# Shaping an antibody Fv against a Hyphomicrobiales acetyltransferase

The site on this acetyltransferase from Hyphomicrobiales poses a mixed chemical problem. Positively charged arginines lie among exposed aliphatic and aromatic side chains and stretches of accessible backbone. A binder has to accommodate the charges, cover the nonpolar surface and satisfy the polar groups it buries, all in one pose. No binder described here has been made or tested; all structures and binding effects are predictions.

The target, possibly one domain of a larger protein: MTQTVQHDPSRHRFELAVDGETVFTEYRLTPGVITFLHTLTPPRLRGRGLAAIVVKAALDYARSEKLQVVPACWYVNEYIDTHPEFQDLRVQRAT

The starting Fv: VH: EVQLVQSGAEVKKPGDSLKISCKGSGYTSKYQIIGWVRQKPGKGLEWMGIIISDFDFERYSPSSLGQVSISVDKSISTAYLQWSSLKASDTAMYYCARQEPDTGESNSGWALDYWGQGTLVTVSS VL: QSVLTQPPSVSAAPGQKVTISCSGSNSNIDDYYVSWYQQLPETAPKLLIYEDDKRPSGIPDRFSGSKSGTSATLGITGLQTGDEADYYCGTLDSSLDMTVFGTGTKVTVL

Co-folded model of the target and the binder:
């Protein structure tokens, strides 16, 4: 069964429900900026690429909303580093 | 391998400014989250805030917001905690700690895996 | 007051087991991983348990963690005098947007 990433704005999450558990990435919004705070994959669901699906959906949303991305989550930062198509969304690194 | 070395103990008066430091070494990546934790005499641990050096992104606890500043100098791998005007109630041990999930599959829930030795700040009139 | 509540102290004889509870809510323990920290006398805290039940390298398996709902528990079996310390749970809280620590538990070896 193909699962679709859900955006829950009231909880500030993009999430995917699988087998009674939830993979999610959590964010906060400020004017023009989305900040991803943490991404959580339950241990039983790891190694299946599910966090990547969730993070991709969240970054597609950021693009559609013309938001800059602050990757205050290690996983989201690494995802952007390895996916050139999203690197233009990330705020400039501090010097 | 990761080590966090903090600046030495401080004895100050109310109204003094202060900047204490936390120098990191042994990092395996340049993405680092450094937090500050306060422990008042005889009390428990209190999270004060964090900084993510690559993006100058800071978050503060409600009790720390507007009371202290957290900053980083990436060129020397050093985080700072700074007061413009100390109060007697700022007397505490201050720890820095690192948060870095190593798995690549999940965030460890902001667990603090390496800690500095602490900087004792005494503010007395 | 405190978001995460722990008993102030527990004690047992050497070789026995103690457990330390950490009571939270659906805005913290229920949703996020719990970590535990050991603070030996006059030292900095040390990470003891992460991701609810995992031990960093060098932490013996007589330390265990578990979570059920809004509560987490640290277990220490084979209690030794070197285990006398303060123990803190920690996790994220979504209402406060910060890390929160438990109130701390002093373990005494009788």
């Amino acid at each position: 069964m193909t699962q679709t990433v859900q955006h829950d704005p009231s909880r500030h999450r993009f999430e995917l429900a699988v087998d009674g558990e939830t993979v999610f990435t959590e964010y906060r919004l400020t004017p023009g900026v989305i900040t991803f705070l943490h991404t959580l994959t339950p241990p039983r669901l790891r190694g299946r690429g599910l966090a990547a699906i969730v993070v991709k959906a969240a970054l597609d949303y950021a693009r559609s909303e013309k938001l800059q991305v602050v990757p205050a989550c290690w996983y989201v930062n690494e995802y952007i580093d390895t996916h050139p198509e999203f690197q233009d969304l990330r705020v400039q690194r501090a010097t | 391998e990761v080590q966090l070395v903090q600046s030495g103990a401080e004895v100050k008066k109310p109204g003094d400014s202060l900047k204490i430091s936390c120098k990191g070494s042994g990092y395996t990546s340049k993405y680092q989250i450094i937090g500050w934790v306060r422990q008042k005499p005889g009390k428990g641990l209190e999270w004060m805030g964090i900084i993510i050096s690559d993006f100058d992104f800071e978050r503060y606890s409600p009790s720390s917001l507007g009371q202290v500043s957290i900053s980083v100098d990436k060129s020397i791998s050093t985080a700072y905690l700074q007061w413009s005007s100390l109060k007697a109630s700022d007397t505490a041990m201050y720890y820095c700690a690192r948060q870095e999930p190593d798995t690549g599959e999940s965030n460890s829930g902001w667990a603090l895996d390496y800690w500095g030795q602490g900087t004792l700040v005494t503010v007395s009139s | 007051q405190s978001v995460l509540t722990q008993p102030p102290s527990v004690s047992a004889a050497p070789g026995q087991k103690v457990t330390i509870s950490c009571s939270g809510s659906n805005s913290n323990i229920d949703d996020y991983y719990v970590s535990w920290y050991q603070q030996l006398p006059e030292t900095a805290p040390k990470l003891l348990i992460y991701e609810d039940d995992k031990r960093p390298s060098g932490i013996p398996d007589r330390f265990s963690g578990s979570k059920s709902g809004t509560s987490a528990t640290l277990g220490i079996t084979g209690l030794q005098t070197g285990d006398e310390a303060d123990y803190y749970c920690g996790t994220l809280d979504s209402s406060l947007d910060m890390t929160v620590f438990g109130t701390g538990t002093k373990v005494t070896v009788l």

Numbering is sequential along each chain rather than following an antibody scheme. Binder residues are marked heavy or light, and unmarked residues belong to the target. Each trial makes one or more replacements in the working design, the best one so far, which at first is the starting Fv.

## 1. Heavy Y31→D and light D97→I

The predicted consequence of heavy Y31→D and light D97→I for complex formation is a large loss. Heavy Y31, in CDR-H1, hydrogen-bonds to the backbone of P71 and C73 and rests against W74 and N77. Light D97, in CDR-L3, forms a salt bridge with R28. The replacements remove an aromatic ring and a charge partner at once, and the variant cannot be placed reliably on the target. This trial cannot divide the blame, and both are dropped.

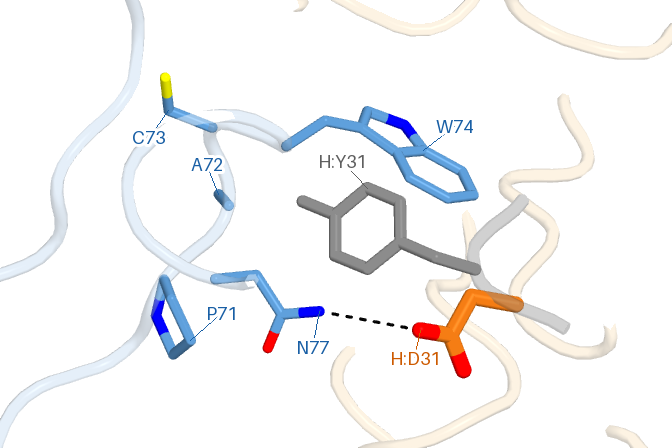
Heavy Y31→D beside P71, C73, W74 and N77, with the old side chain in gray, the new one in orange and target residues in blue. Dashes in these pictures mark polar contacts in a single prediction; the description keeps to bonds found in a majority of the models.

## 2. Heavy F55→K and heavy D56→V

Bearing heavy F55→K and heavy D56→V, both in CDR-H2, the binder is predicted to bind less strongly. The phenylalanine nestles among P71, N77, R90, V91 and R93, whereas lysine finds no lasting contact. The aspartate only grazes A94, and valine likewise grazes V70 and R93. Heavy W110 gains contact with L40, but heavy D54 loses its salt bridge to R93 and heavy E105 leaves R46. Exchanging a well-packed ring for a positive charge near arginines is the likelier cause, though it is not isolated. Neither replacement is kept.

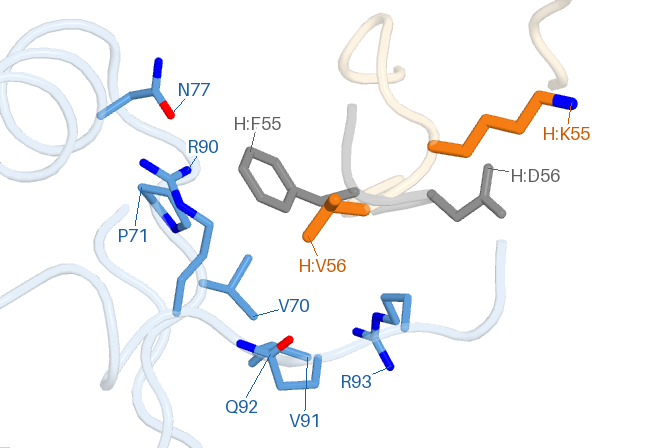
Heavy F55→K and heavy D56→V near V70, P71, N77 and R90 through R93.

## 3. Heavy Y31→L and heavy N107→Y

With heavy Y31→L and heavy N107→Y in place, predicted binding is weaker than for the working design. Leucine still touches W74, but it has no hydroxyl, and the hydrogen bonds to P71 and C73 disappear. In CDR-H3, the asparagine that skims H38 and T39 becomes a tyrosine lying against Y75. Heavy K30 gains a salt bridge to D81 and heavy W110 reaches L40, while heavy D54 loses its bridge to R93. The new contacts apparently do not repay the lost ones, and the pair is discarded.

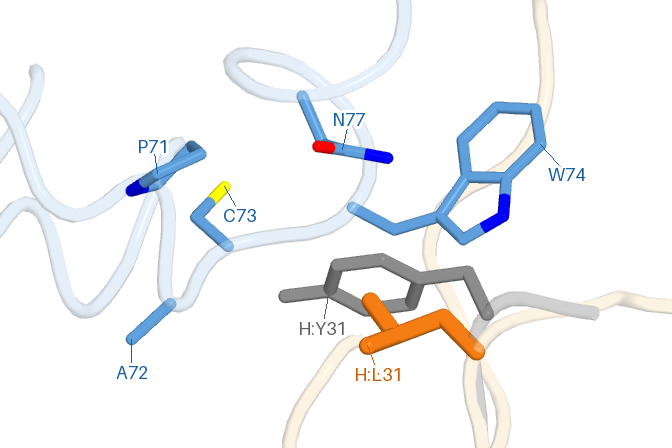
Heavy Y31→L with P71, A72, C73, W74 and N77.

## 4. Heavy S53→W

For heavy S53→W, the computed effect on complex formation is a loss. This CDR-H2 serine only brushes A94, and the much larger tryptophan makes no persistent contact with the target. Next door, heavy D54 loses its salt bridge to R93. The added bulk may disturb the loop while offering nothing in return, so serine stays.

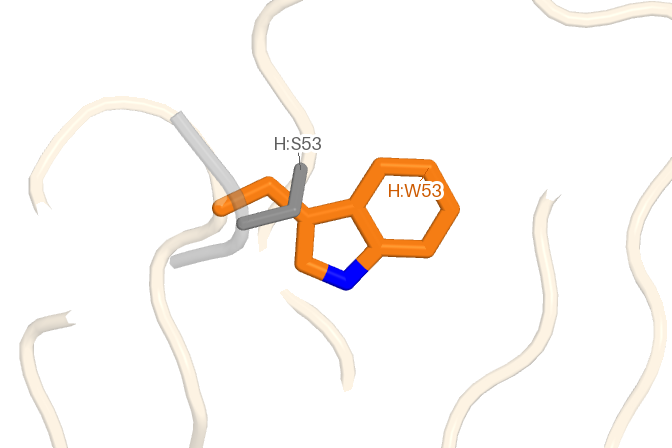
Heavy S53→W, with the old binder laid onto the new pose and no target residue close enough to draw.

## 5. Heavy D54→E

Carrying heavy D54→E, the binder is expected to bind with about the same strength. Glutamate preserves both the salt bridge to R93 and the backbone-to-backbone hydrogen bond with A94, and its longer chain also lies against R93. The flexible arginine seems able to meet a carboxylate at either length. With no clear advantage, the working design keeps aspartate.

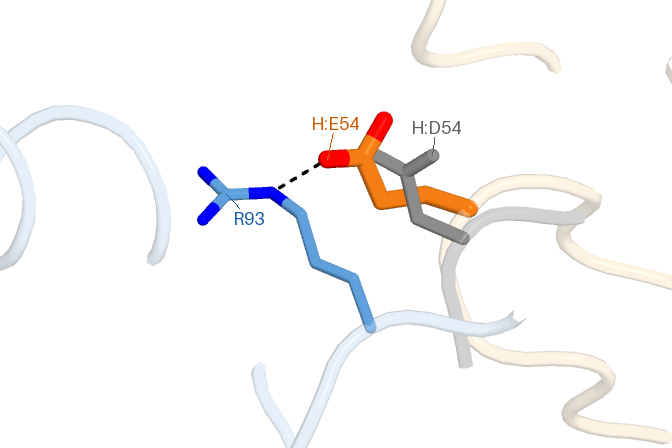
Heavy D54→E next to R93.

## 6. Light M98→A

With light M98→A in place, modelled binding is about the same as for the working design. Neither methionine nor alanine at this CDR-L3 position holds a contact with the target, which probably explains why shortening the side chain matters so little. Methionine is retained.

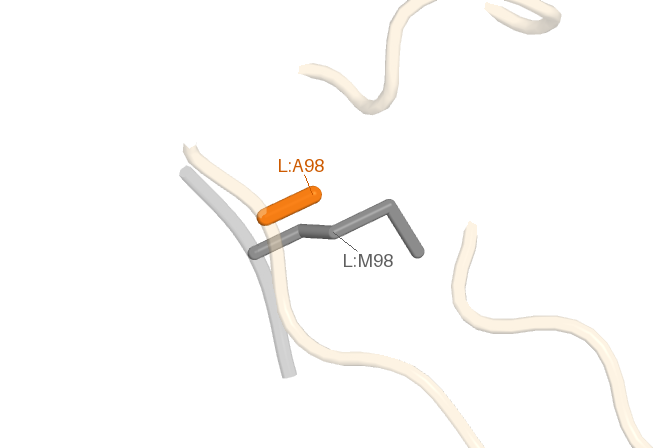
Light M98→A, with no target residue close enough to draw.

## 7. Heavy F57→N

Heavy F57→N brings a large predicted loss in complex formation. The CDR-H2 phenylalanine covers the strand residues T35 and V70, while the shorter, polar asparagine only skims these and A72. Heavy Y31 also loses its hydrogen bonds to P71 and C73, and heavy F55 leaves R90. Heavy K30 gains a salt bridge to D81, but heavy R59 comes close to the like-charged R28. Packing at this position may help seat the neighbouring loops. The replacement is rejected.

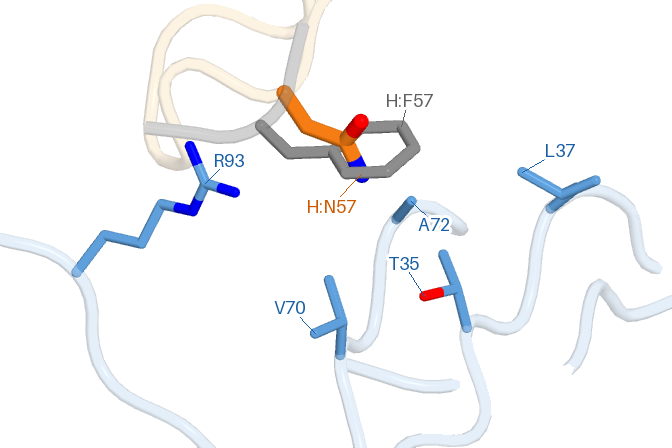
Heavy F57→N among T35, L37, V70, A72 and R93.

## 8. Heavy F57→R

Bearing heavy F57→R, the binder is predicted to bind more strongly. Arginine gives up the ring's contact with T35 but keeps V70 and extends to V91; elsewhere, heavy E105 stops resting on R46. No new salt bridge appears. Taken with phenylalanine and asparagine, this suggests that the position needs enough reach and hydrocarbon surface to cover valine, which arginine's long stem supplies without a ring. Heavy R57 enters the working design.

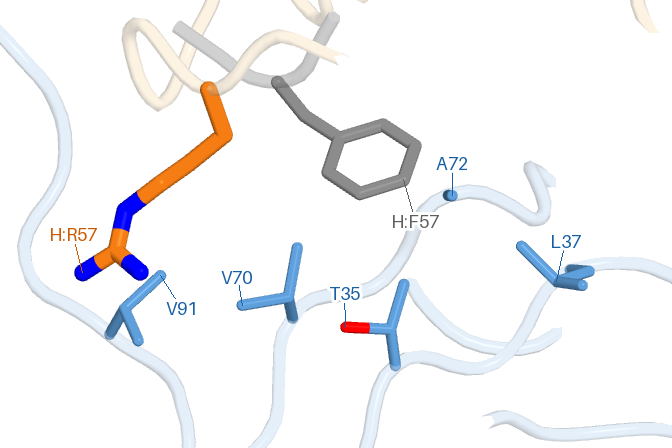
Heavy F57→R among T35, L37, V70, A72 and V91.

## 9. Heavy P101→F and heavy G104→E

With heavy P101→F and heavy G104→E in CDR-H3, predicted binding is stronger than for the working design. Phenylalanine takes over the proline's contact with W74 and offers the indole a broader, aromatic partner. The glycine lies at the fringe of W74 and Y75, whereas glutamate lightly touches R46, with complementary charge but no salt bridge. Either change could help, and their contributions cannot be separated. Both are carried forward.

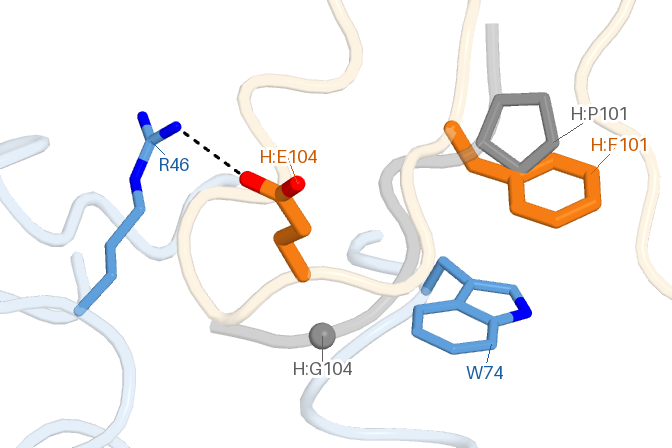
Heavy P101→F and heavy G104→E with W74 and R46.

## 10. Light D97→I

The modelled result of light D97→I alone is a large loss in complex formation. The aspartate lies against R28 and pairs with its charge. Isoleucine is neutral and nonpolar, and with it no dependable pose emerges, so the salt bridge looks like an anchor. This replacement could by itself account for the outcome of trial 1, which therefore says little about heavy Y31→D. Aspartate stays.

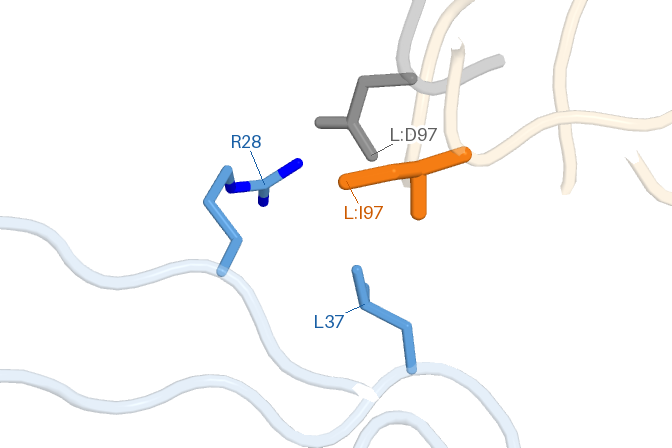
Light D97→I near R28 and L37.

## 11. Light L92→W

Carrying light L92→W in CDR-L3, the binder is expected to bind more strongly. Leucine simply rests on H38. Tryptophan keeps that contact and adds a hydrogen bond, a combination suited to histidine's flat, polar ring. CDR-H3 adjusts too: heavy E104 forms a backbone hydrogen bond to R46, heavy N107 touches C73 and bonds to the W74 backbone, and heavy T103 leaves W74. The gain may therefore be partly indirect. Light W92 joins the working design.

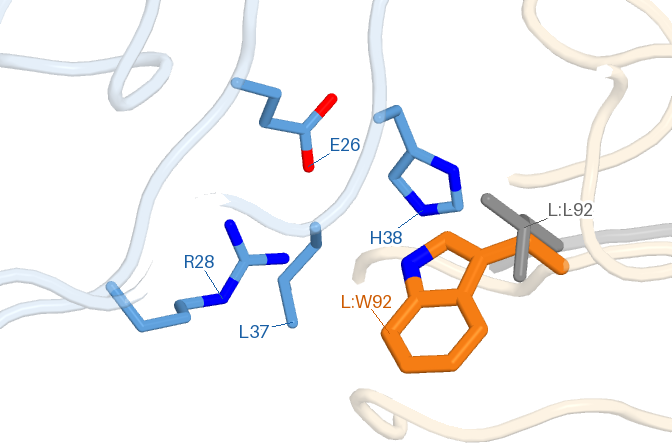
Light L92→W with E26, R28, L37 and H38.

## 12. Heavy D56→I

With heavy D56→I in place, computed binding is about the same as for the working design. Isoleucine turns a glancing contact with A94 into proper packing, while heavy Y31 loses its packing against C73. The replacement is not adopted. Tolerance of a branched, nonpolar residue here supports the suspicion that heavy F55→K drove the loss in trial 2.

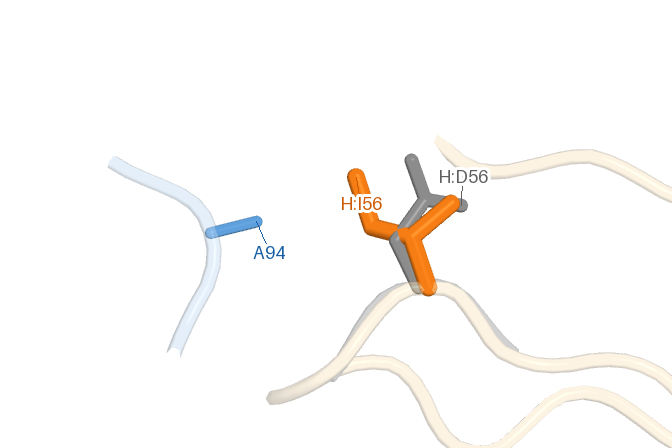
Heavy D56→I beside A94.

## 13. Heavy I33→F

For heavy I33→F, the predicted effect on complex formation is a large loss. In the working design, this CDR-H1 isoleucine sits against A72. With phenylalanine, the complex has no trustworthy pose. Both side chains are hydrophobic, so shape is the likely problem: the rigid ring may not fit the space beside the alanine. Isoleucine is retained.

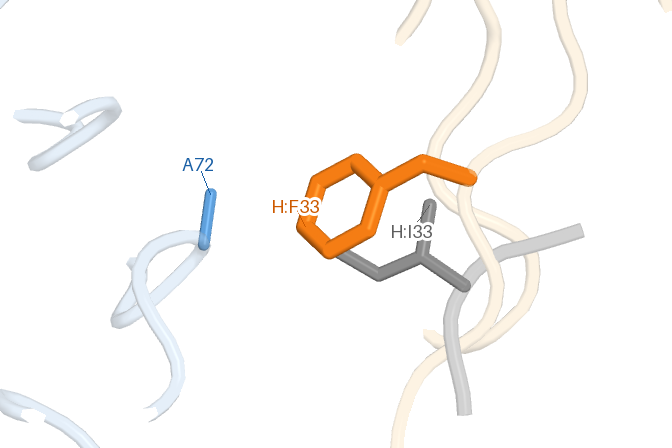
Heavy I33→F beside A72.

## 14. Light D31→A

Bearing light D31→A, the binder is predicted to bind far less strongly. This CDR-L1 aspartate forms salt bridges with both R11 and R13, which alanine cannot do. The Fv adopts a different pose, in which the alanine just brushes A72. The charge pairing appears to orient the light chain on the target, and aspartate stays.

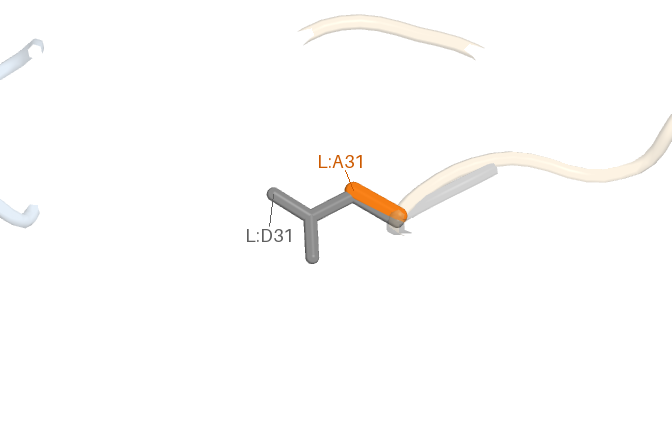
Light D31→A, with the old binder laid onto the new pose and no target residue close enough to draw.

## 15. Heavy Y31→R

With heavy Y31→R in place, modelled binding is far weaker than for the working design. Arginine forms a salt bridge with E78, but gives up the tyrosine's backbone hydrogen bonds to P71 and C73 and its packing against C73, W74 and N77. Heavy I33 also leaves A72, heavy F55 leaves N77 and heavy R57 leaves V91. Tyrosine's combination of ring and hydroxyl, which aspartate and leucine also lack, seems to hold this region together. The replacement is rejected.

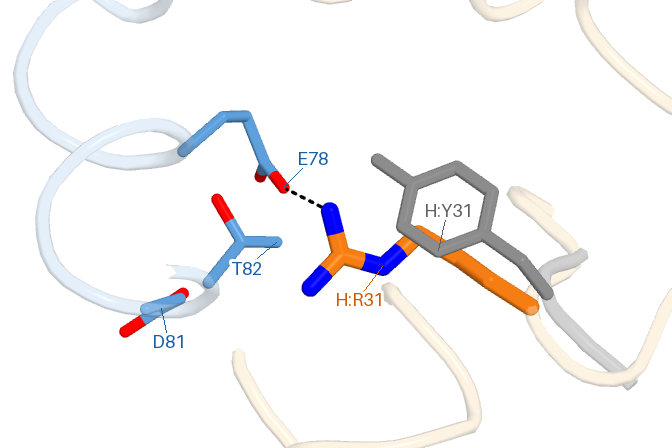
Heavy Y31→R with E78, D81 and T82, the old binder laid onto the new pose.

## 16. Heavy N107→T and heavy W110→S

Heavy N107→T and heavy W110→S together make essentially no predicted difference to complex formation. The asparagine bonds to the backbone of T39 and W74 and touches C73; threonine instead bonds to the backbone of T39 and T41 and rests on T41 and R46. Serine gives up the tryptophan's hold on L37 and H38, keeping only a faint touch on the histidine.

Around them, heavy S106 and heavy S108 gain backbone hydrogen bonds with T41 and T39, and heavy F55 reaches Q92. Heavy E104 loses its hydrogen bond to R46, and heavy E105 lets go of T41. CDR-H3 appears to trade one set of contacts for a comparable one. Neither replacement is adopted.

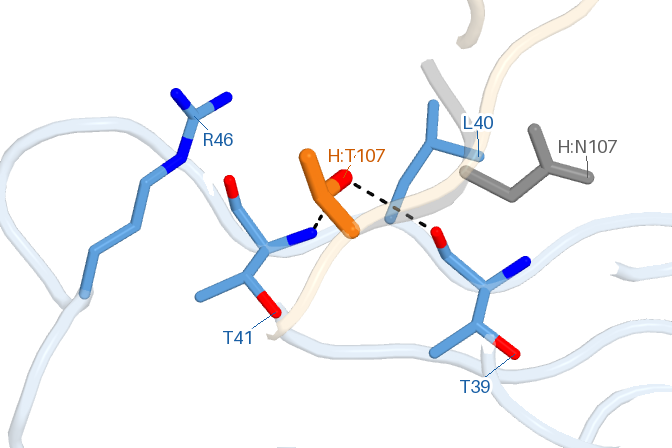
Heavy N107→T with T39, L40, T41 and R46, the old binder laid onto the new pose.

## 17. Heavy D54→S and heavy R59→K

Carrying heavy D54→S and heavy R59→K in CDR-H2, the binder is expected to bind far less strongly. The aspartate's interactions with R93 and A94 vanish, as does the arginine's contact with L37, and neither new residue settles on the target. The pose shifts, and heavy Y31 loses its hold on P71 and C73. Since glutamate is tolerated at heavy position 54, removing the negative charge is a plausible cause, but the lysine may contribute. Both are dropped.

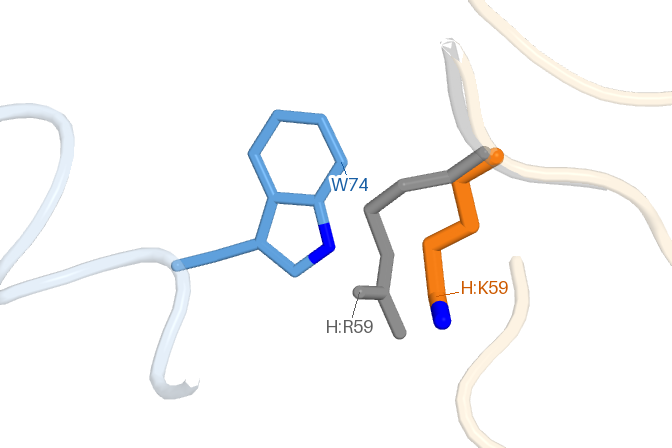
Heavy R59→K with W74, the old binder laid onto the new pose.

## The resulting design

The best design overall is the one from trial 11, combining heavy F57→R, heavy P101→F, heavy G104→E and light L92→W. It is predicted to bind far more strongly than the starting Fv, and its interface is modelled with confidence.

Final sequence: VH: EVQLVQSGAEVKKPGDSLKISCKGSGYTSKYQIIGWVRQKPGKGLEWMGIIISDFDRERYSPSSLGQVSISVDKSISTAYLQWSSLKASDTAMYYCARQEFDTEESNSGWALDYWGQGTLVTVSS VL: QSVLTQPPSVSAAPGQKVTISCSGSNSNIDDYYVSWYQQLPETAPKLLIYEDDKRPSGIPDRFSGSKSGTSATLGITGLQTGDEADYYCGTWDSSLDMTVFGTGTKVTVL

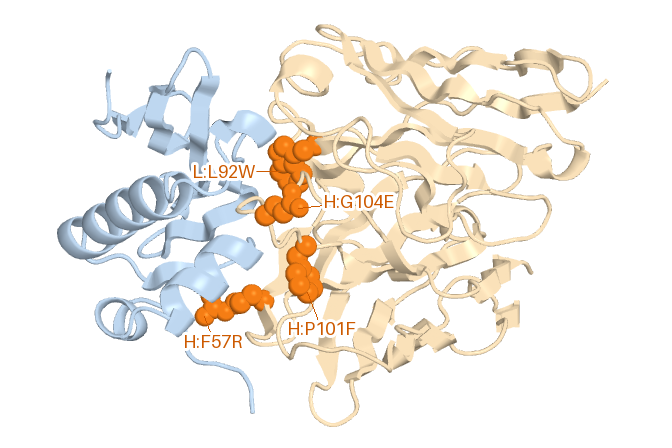
The whole final complex, with the target in pale blue, the binder in pale orange and side chains that differ from the start as orange spheres.

## What this target wants from a binder

The predictions favor carboxylates facing the target's arginines: light D31 at R11 and R13, light D97 at R28 and, on less direct evidence, aspartate or glutamate at heavy position 54 for R93.

Around V70 through N77, they favor closely fitted packing. Heavy Y31 supplies a ring and a hydroxyl that reaches the backbone, heavy I33 a branched side chain against A72, and heavy R57 a long stem across V70 and V91. Heavy F55 also sits well here, though it is varied only in a pair. Heavy F101 at W74 and heavy E104 near R46 are favored together. At H38, light W92 provides both packing and a hydrogen bond.

Heavy position 56 and light position 98 look tolerant, as do heavy positions 107 and 110 when changed jointly to threonine and serine. The predictions argue against neutralizing the acidic anchors, putting large rings at heavy positions 33 or 53, placing a short polar residue at heavy position 57, or trading heavy Y31 for a new salt bridge.